Redesigning a minibinder against an alanyl-tRNA synthetase domain

The surface this binder covers is made of several target strands and a loop near the start of the chain, and it mixes hydrophobic side chains with charged ones. The target is an Actinomyces protein containing an alanyl-tRNA synthetase class IIc N-terminal domain, and the binder is a 66-residue miniprotein. Every structure and binding effect described here is computed, not measured.

Target sequence: MNAKDLPPTDLLYNDDPYAAECEASVIAASGDDLVLDRTVFYPEGGGQAADSGTLNGIPVHRLERVTISERSTPEGIPIPLESTVVHTVPDHGLVAGDRAHLVLDWERSRSPAAGLTCGA

Starting binder: GPTLRELRRKYRRYFRRIEVEYHGKGRPELRLILRSGSTVTAESVRNMDDVDRKLRMIARILEAAQ

Here is the predicted structure of the unmutated complex.
Amino acid sequence: MNAKDLPPTDLLYNDDPYAAECEASVIAASGDDLVLDRTVFYPEGGGQAADSGTLNGIPVHRLERVTISERSTPEGIPIPLESTVVHTVPDHGLVAGDRAHLVLDWERSRSPAAGLTCGA
Amino acid sequence: GPTLRELRRKYRRYFRRIEVEYHGKGRPELRLILRSGSTVTAESVRNMDDVDRKLRMIARILEAAQ
């Protein structure tokens, strides 16, 4: 209970795979690393390259997923599998509580490694 | 680069357990048990410097999330 856990990121591509932008709130900021409450970016993982795009017009340098495979509430009830997505954005200038605008670069994000090139 | 024993000591205040595990894809994963008891996984570590970087990233986010 009193020890810290990772904040979850709502993965919008699970709900709308064609979402190309969103607004998000910064949950945690440390150096160039940001955790947001939501994201349109698919992080690196599973042998696939991460999406490309911008945060407040700044190119996102790295997207990393940290998957929470198990946690429980103080009541002992299991919580569903969650992810934290860390956005590395050089010189973003943001702090927790700030808003960020995310824009997906579809052209770069549709690499052959991603495996999906669907008609709009 | 650093050894896993050194990294376990370096980051002990954040993690109950630090393991590097293979899952059949050629690159191992970083598997952690946080001080909260939560189990977390970070993918695709290449070497111990990469493990150190990911541990530092996670530790710093844990600090910042409060």

At the outset, the binder's third strand pairs with the target backbone around Thr67 and Ser69. Its second helix lies across the target's Leu6, Val35, Val66 and Val86, and meets the target's charged Arg62 and Glu64. Each step makes one or more replacements in the baseline, the best design so far, and is judged against it.

Step 1. The replacements are V40L, I58R and I61L. Binder Val40 rests against target Leu6, Val66 and Ile68, binder Ile58 against target Leu6 and Val66, and binder Ile61 against target Leu6 and Val35. The variant is predicted to bind far more weakly, and no reliable pose emerges. Arginine brings a charge into a hydrophobic patch, a plausible cause, although either leucine could also spoil the fit.

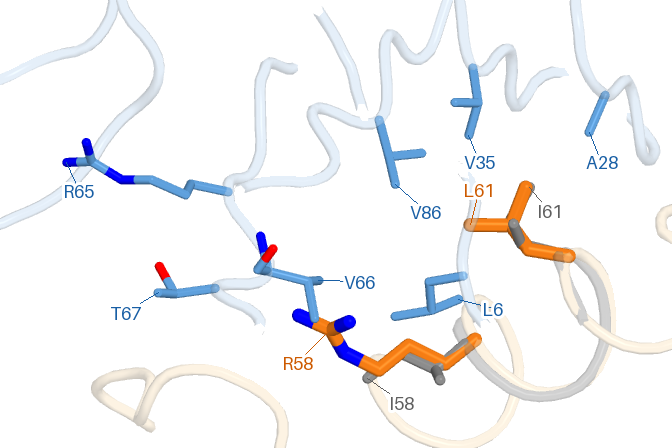
I61L and I58R overlaid on the baseline pose near target Leu6, Val35 and Val66, with old side chains gray, new ones orange and target residues blue. Here and below, any dashes link polar atoms that lie close in one sampled model; the text goes by what most predictions agree on, which may be fewer bonds.

Step 2. L34E, R53N and R60S are made together. Binder Leu34 grazes target Lys4, Asp5 and Leu6, and binder Arg60 grazes target Ser30. Binder Arg53 lies against the like-charged target Arg62 and forms a salt bridge with target Glu64. The predicted effect is strongly negative, with an uncertain placement. Asparagine cannot keep the salt bridge, and glutamate may be repelled by target Asp5, but neither explanation is tested alone.

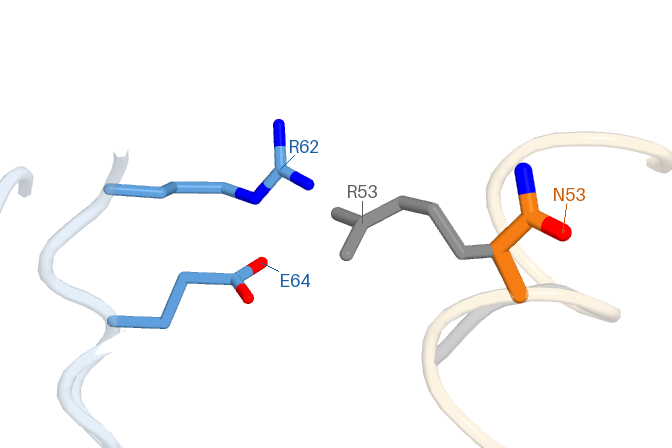
R53N overlaid on the baseline pose, with target Arg62 and Glu64.

Step 3. A42F enlarges a binder strand residue that only brushes target Arg65, while I58M alters the helix contact with target Leu6 and Val66. This pair is predicted to bind much more weakly, and the model cannot place it with confidence. The ring may be too bulky, or flexible methionine may fill the patch less well than branched isoleucine.

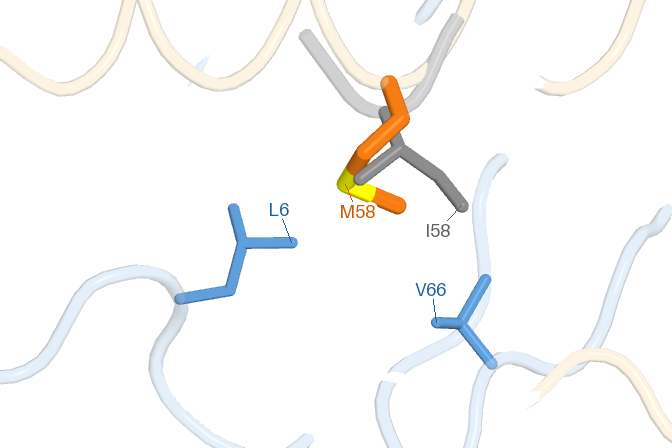
I58M beside target Leu6 and Val66.

Step 4. A42V is the sole replacement, at the binder alanine that lightly touches target Arg65. Although it adds just two methyl groups, the predicted effect is strongly negative. No dependable pose results, and the old contact does not explain so large a loss.

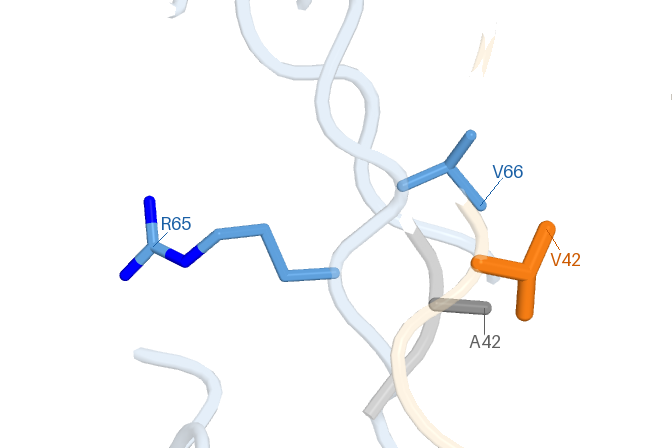
A42V beside target Arg65 and Val66.

Step 5. R60H changes a residue of the binder's second helix that makes only glancing contact with target Ser30. Much weaker binding is predicted, without a trustworthy pose. Histidine is shorter, mostly uncharged and less favorable in helices, so the cost may lie within the binder itself.

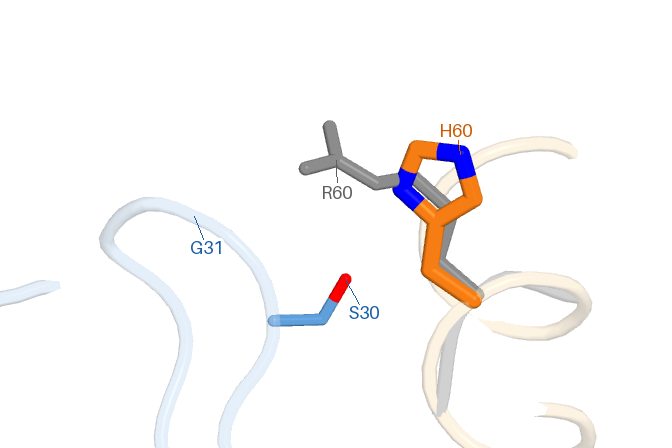
R60H overlaid on the baseline pose, near target Ser30 and Gly31.

Step 6. R35I, E43L and L62A come as a set. Binder Arg35 skims target Ala3, binder Glu43 skims target Glu44, Gly45, Gly46 and Arg65, and binder Leu62 sits against target Asp5 and Leu6. The set is predicted to bind far more weakly, and its position is unresolved. Alanine probably leaves a gap beside the target's N-terminal loop, though trading two charged residues for greasy ones could matter too.

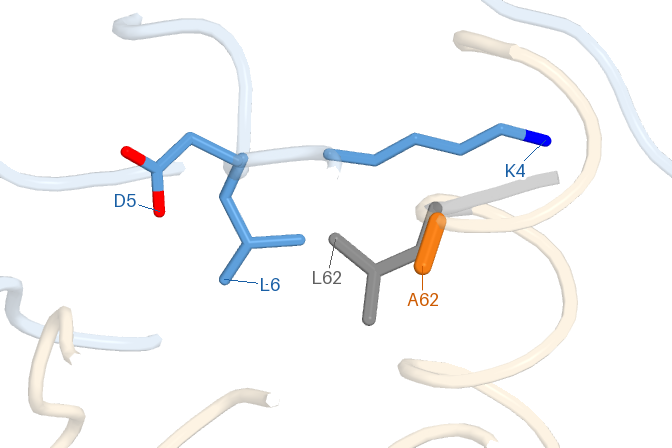
L62A overlaid on the baseline pose, with target Lys4, Asp5 and Leu6.

Step 7. T39E alters a binder strand residue whose backbone hydrogen-bonds to target Ser69 and Glu70. The predicted effect is negative and large, with no convincing pose. Backbone pairing can still depend on the side chain: glutamate favors strands less than threonine does, and here it may also be repelled by target Glu70.

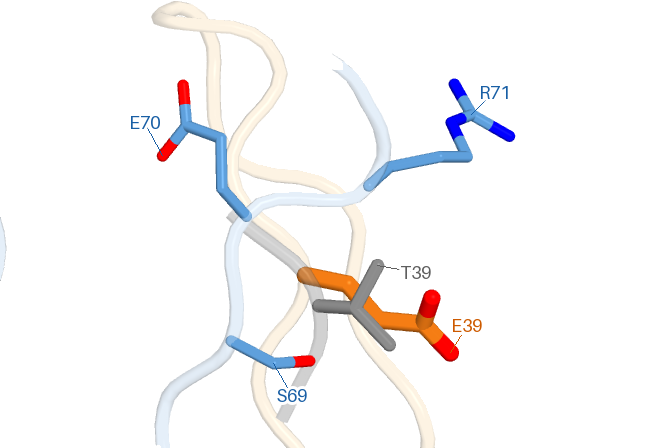
T39E beside target Ser69, Glu70 and Arg71.

Step 8. This step combines T41I, A42V and S44N. Binder Thr41 pairs backbone to backbone with target Thr67, binder Ala42 brushes target Arg65, and binder Ser44 has no lasting contact. The combination is predicted to bind more tightly and becomes the baseline. Binder Ile41 keeps the pairing, Val42 now nestles against target Glu64 and Val66, and binder Asn44 hydrogen-bonds to target Glu44. Since A42V alone scored much worse in step 4, the gain appears to need one or both companions. Perhaps they steady the strand so that valine can fit.

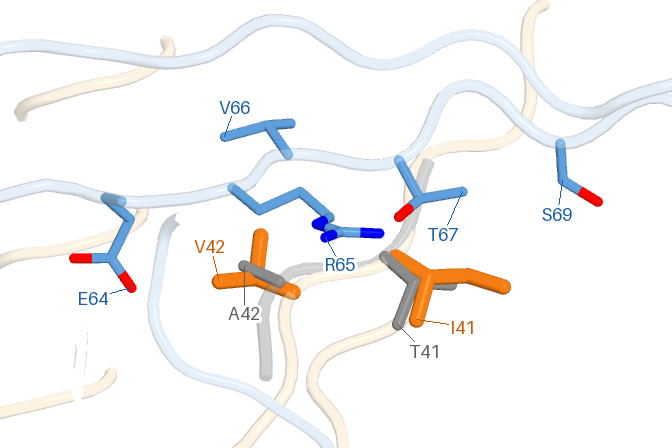
T41I and A42V alongside target Glu64, Arg65, Val66, Thr67 and Ser69.

Step 9. V42R replaces the binder valine lying on target Glu64 and Val66, and L62M replaces the leucine lying on target Lys4, Asp5 and Leu6. The predicted effect is sharply negative. The binder adopts a different pose, in which its Arg42 has no stable partner and its Met62 just reaches target Ile79 and Leu81. A long, charged side chain probably suits the space beside target Val66 poorly, though methionine may share the blame.

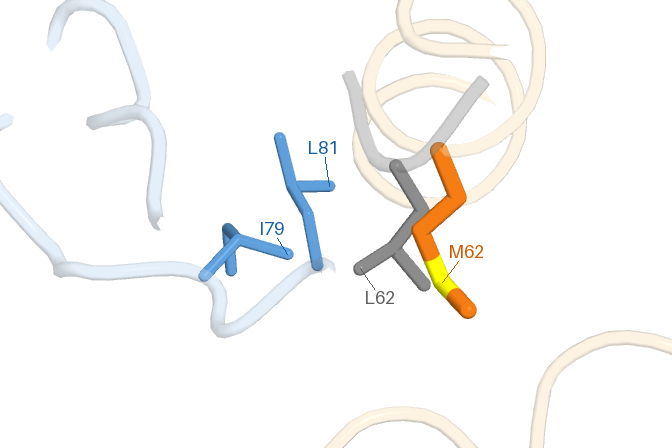
L62M near target Ile79 and Leu81, with the baseline binder overlaid on the variant's pose.

Step 10. L34F and E63F introduce two aromatic rings. Binder Leu34 lightly touches target Asp5 and Leu6, and the backbone of binder Glu63 hydrogen-bonds to target Lys4. The variant is predicted to bind much more weakly. The pose shifts, with binder Phe34 settling on target Ile79 and Pro80 and binder Phe63 finding no regular partner. Binder Ser36, Val40 and Val42 lose their packing on target Ala3, Leu6 and Glu64, respectively, so the new hydrophobic contact seems to come at the expense of established ones.

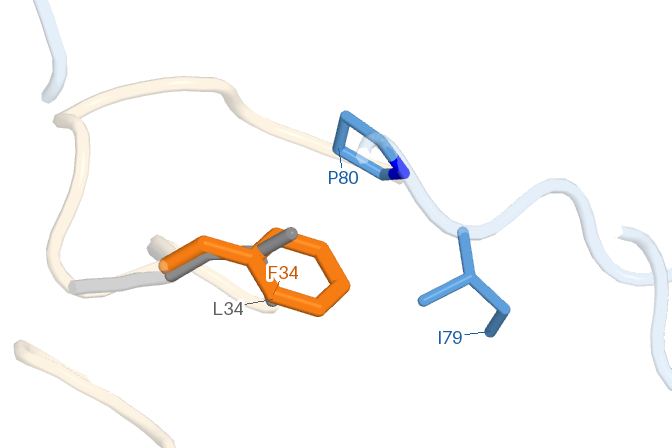
L34F near target Ile79 and Pro80, with the baseline binder overlaid on the variant's pose.

Step 11. V20I adds a methyl group in the binder's first strand, at a residue with no consistent target contact. The predicted effect is positive, and the replacement is kept. Binder Ile20 also stays clear of the target, and the backbone bond between binder Thr39 and target Ser69 is lost. The contacts do not explain the gain; better packing within the binder is one possibility.

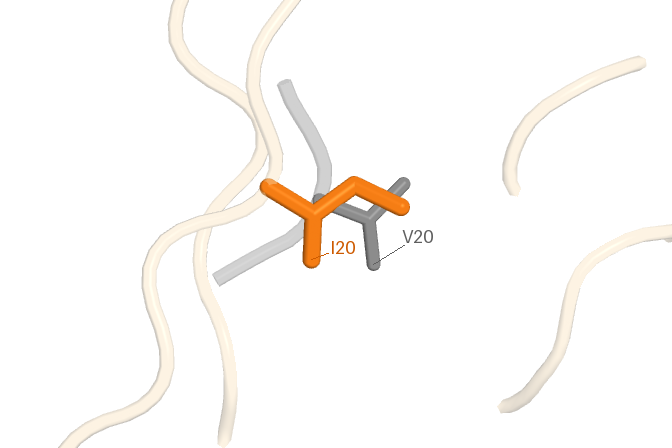
V20I, with no target residue near enough to be drawn.

Step 12. The replacements are T39S and A65I. Binder Thr39 now only grazes target Thr67 and Ile68, while binder Ala65, at the end of the second helix, rests on target Pro7. Tighter binding is predicted, making this the new baseline. Binder Ser39 restores the backbone pairing with target Ser69. Binder Ile65 keeps the proline contact and adds a backbone hydrogen bond to target Lys4. The restored pairing, a larger hydrophobic surface against the proline, or both could account for the gain.

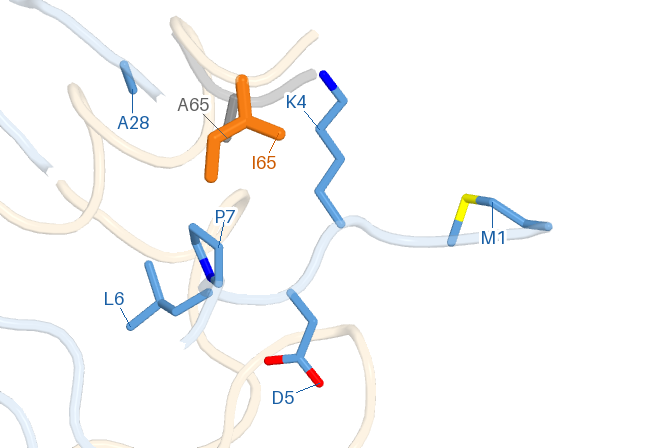
A65I among target Lys4, Asp5, Leu6, Pro7 and Ala28.

Step 13. S36Y and R46Q change two binder loop residues. Ser36 sits against target Ala3 and Asp5 and hydrogen-bonds to the latter, while Arg46 just reaches target Gln48. The predicted effect is neutral, so the baseline stands. Binder Tyr36 leans on target Lys4 instead, and binder Gln46 makes no persistent contact. Binder Leu62 loses target Asp5, and binder Ile65 loses its bond to target Lys4. Meanwhile binder Ile41, Glu43 and Asn44 gain contacts with target Glu70, Gly46 and Glu44, respectively, which may offset those losses.

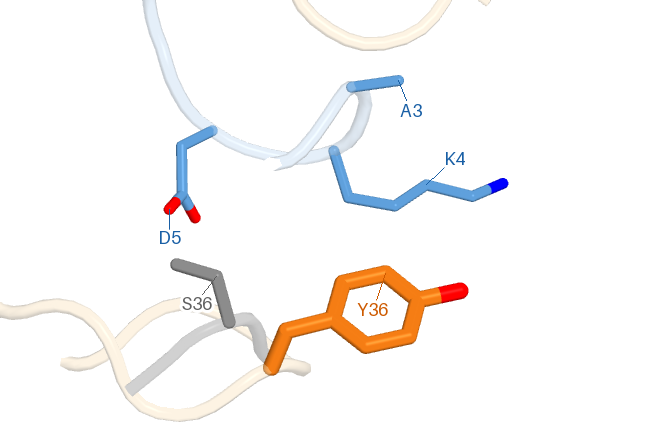
S36Y beside target Ala3, Lys4 and Asp5.

Step 14. N44H alters a binder loop residue that, in the current baseline, only skims target Gly46. The variant is predicted to bind far more weakly and has no reliable pose. So light a contact explains little, but the ring may not fit a loop shape that accommodates the smaller serine and asparagine.

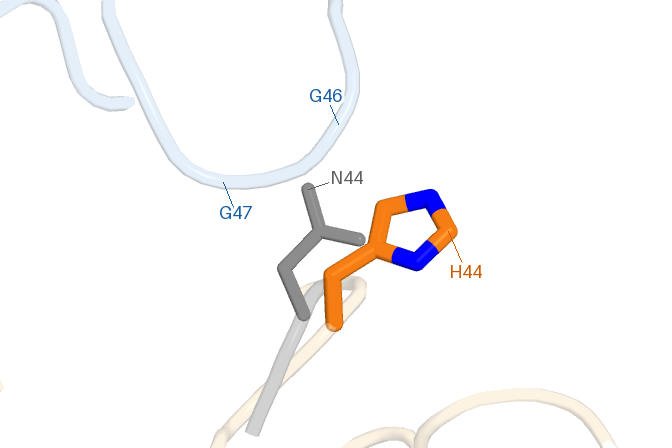
N44H overlaid on the baseline pose, near target Gly46 and Gly47.

Step 15. R27D, I41M and N44Q are applied at once. Binder Arg27 has no regular target partner, binder Ile41 pairs with the backbone of target Thr67, and binder Asn44 skims target Gly46. The predicted effect is strongly negative, and the placement is uncertain. Methionine lacks the strand-favoring branch shared by threonine and isoleucine, and glutamine again enlarges position 44. These possible costs cannot be separated from that of the charge reversal.

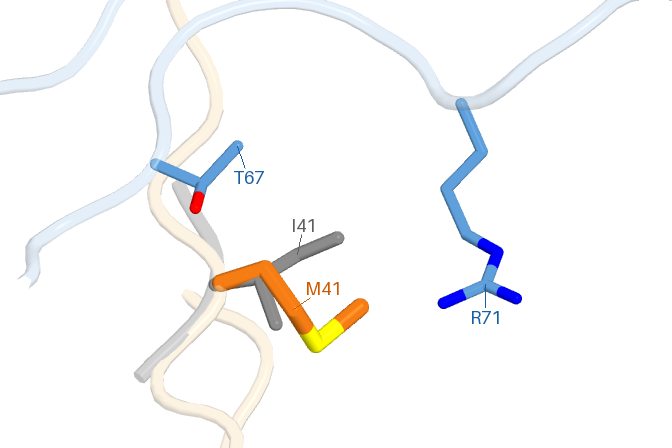
I41M overlaid on the baseline pose, with target Thr67 and Arg71.

Step 16. R53E reverses the binder charge that lies beside target Arg62 and bridges to target Glu64. L62F enlarges the binder residue on target Lys4, Asp5 and Leu6. Together they are predicted to bind much more weakly. In a shifted pose, binder Glu53 forms a salt bridge with target Arg62, and binder Phe62 lies on target Ala3 and Leu6. More salt bridges appear, from binder Arg27 and Arg46 to target Glu44 and from binder Glu43 to target Arg65. However, binder Ser38 loses its bond to target Asp5, and binder Ile65 leaves target Lys4 and Pro7. The added charge pairs apparently cannot repay a disturbed grip on the N-terminal loop.

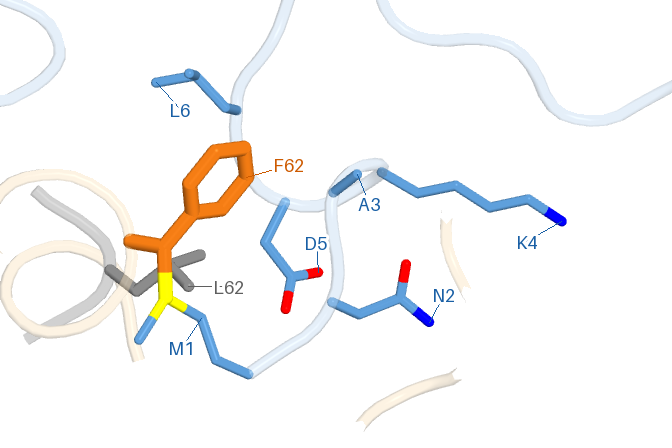
L62F beside target Ala3, Lys4, Asp5 and Leu6.

Step 17. This step makes S36D, K54R and A64L. Binder Ser36 touches target Ala3 and hydrogen-bonds to target Asp5, binder Lys54 forms a salt bridge with target Glu64, and binder Ala64 grazes target Ala28, Ala29 and Ser30. The predicted effect is heavily negative, with no credible pose. Placing aspartate next to target Asp5 is a likely source of repulsion, although the two bulkier helix residues could also interfere.

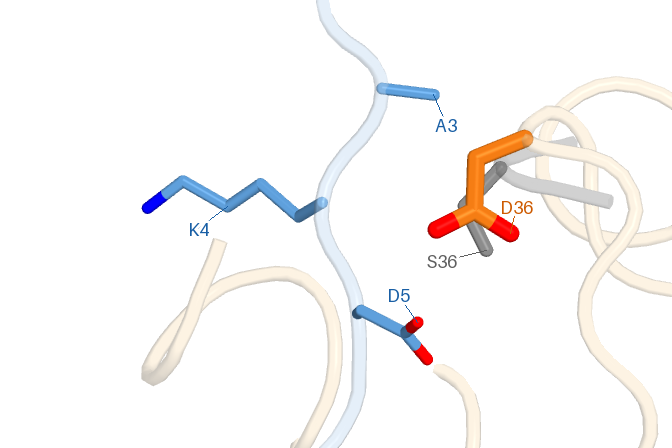
S36D overlaid on the baseline pose, with target Ala3, Lys4 and Asp5.

Step 18. I33T puts a polar residue in the binder's second strand, at a position with no sustained target contact. Predicted binding is essentially unchanged, and the replacement is not kept. Binder Thr33 likewise stays off the target. Elsewhere, binder Arg46 gains a salt bridge with target Glu44 and binder Ile65 loses its bond to target Lys4. Threonine's similar branched shape probably preserves the strand.

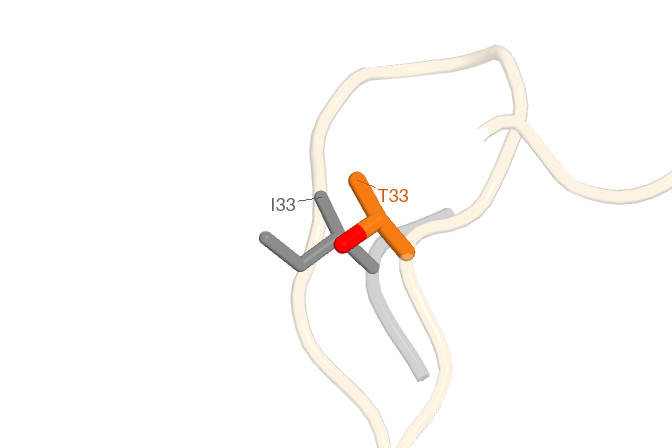
I33T, with no target residue within drawing range.

Step 19. R31Q, L34M and E43R are introduced together. Binder Arg31 has no steady partner, binder Leu34 rests on target Leu6, and binder Glu43 barely reaches target Glu64. The variant is predicted to bind about as well as the baseline, which is retained. Binder Gln31 remains off the target, Met34 lies against target Asp5, and Arg43 forms a salt bridge with target Glu70. Binder Leu62 and Ile65 both lose contact with target Lys4, so gains and losses may cancel.

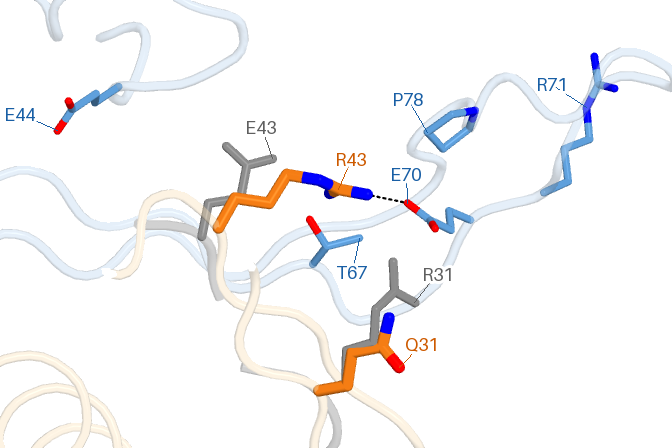
E43R and R31Q, shown with target Glu44, Thr67, Glu70, Arg71 and Pro78.

The best design overall is the baseline from step 12, carrying V20I, T39S, T41I, A42V, S44N and A65I. It is predicted to bind far more tightly than the starting binder, and its modelled interface is a confident one.

Final binder: GPTLRELRRKYRRYFRRIEIEYHGKGRPELRLILRSGSSVIVENVRNMDDVDRKLRMIARILEAIQ

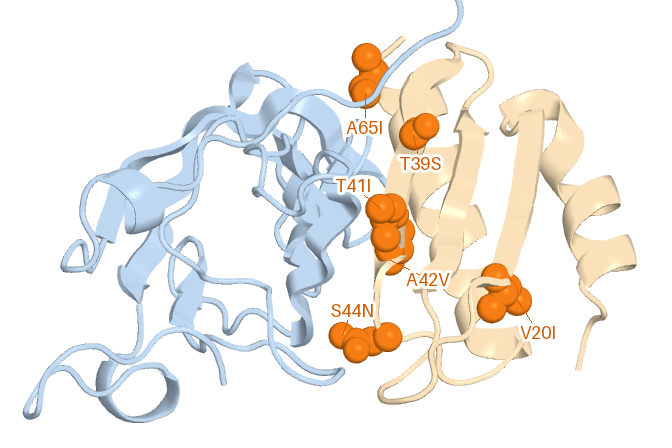
The final complex, with the target pale blue, the binder pale orange and side chains that differ from the start as orange spheres.

For this target, the predictions favor a binder strand that pairs with the backbone of target Thr67 and Ser69. That means a small polar residue at binder position 39, where glutamate is poorly tolerated, and a branched one at 41. Valine suits position 42 when accompanied by Ile41 and Asn44, and position 44 seems to prefer a short polar side chain.

The predictions also favor medium-sized hydrophobic residues on the neighboring patch: binder Val40 and Ile58 on target Val66, Met57 on target Val86, Ile61 on target Val35, Leu34 and Leu62 on target Leu6, and Ile65 on target Pro7. Every variant altering binder Ile58 or Leu62 fares much worse in the model, though always with other replacements present. Around this patch, binder Ser36 and Ser38 supply hydrogen bonds to target Asp5, and binder Arg53 and Lys54 supply positive charge for target Glu64. Away from the contacts, isoleucine at binder position 20 and arginine at 60 are preferred for unclear reasons.

The changes to avoid, by these predictions, are probably charges in the hydrophobic patch, acids beside target Asp5 or Glu70, and aromatic rings at binder positions 34, 42 or 62. Extra salt bridges alone are no sign of tighter predicted binding, especially if they come with a shift away from the target's N-terminal loop.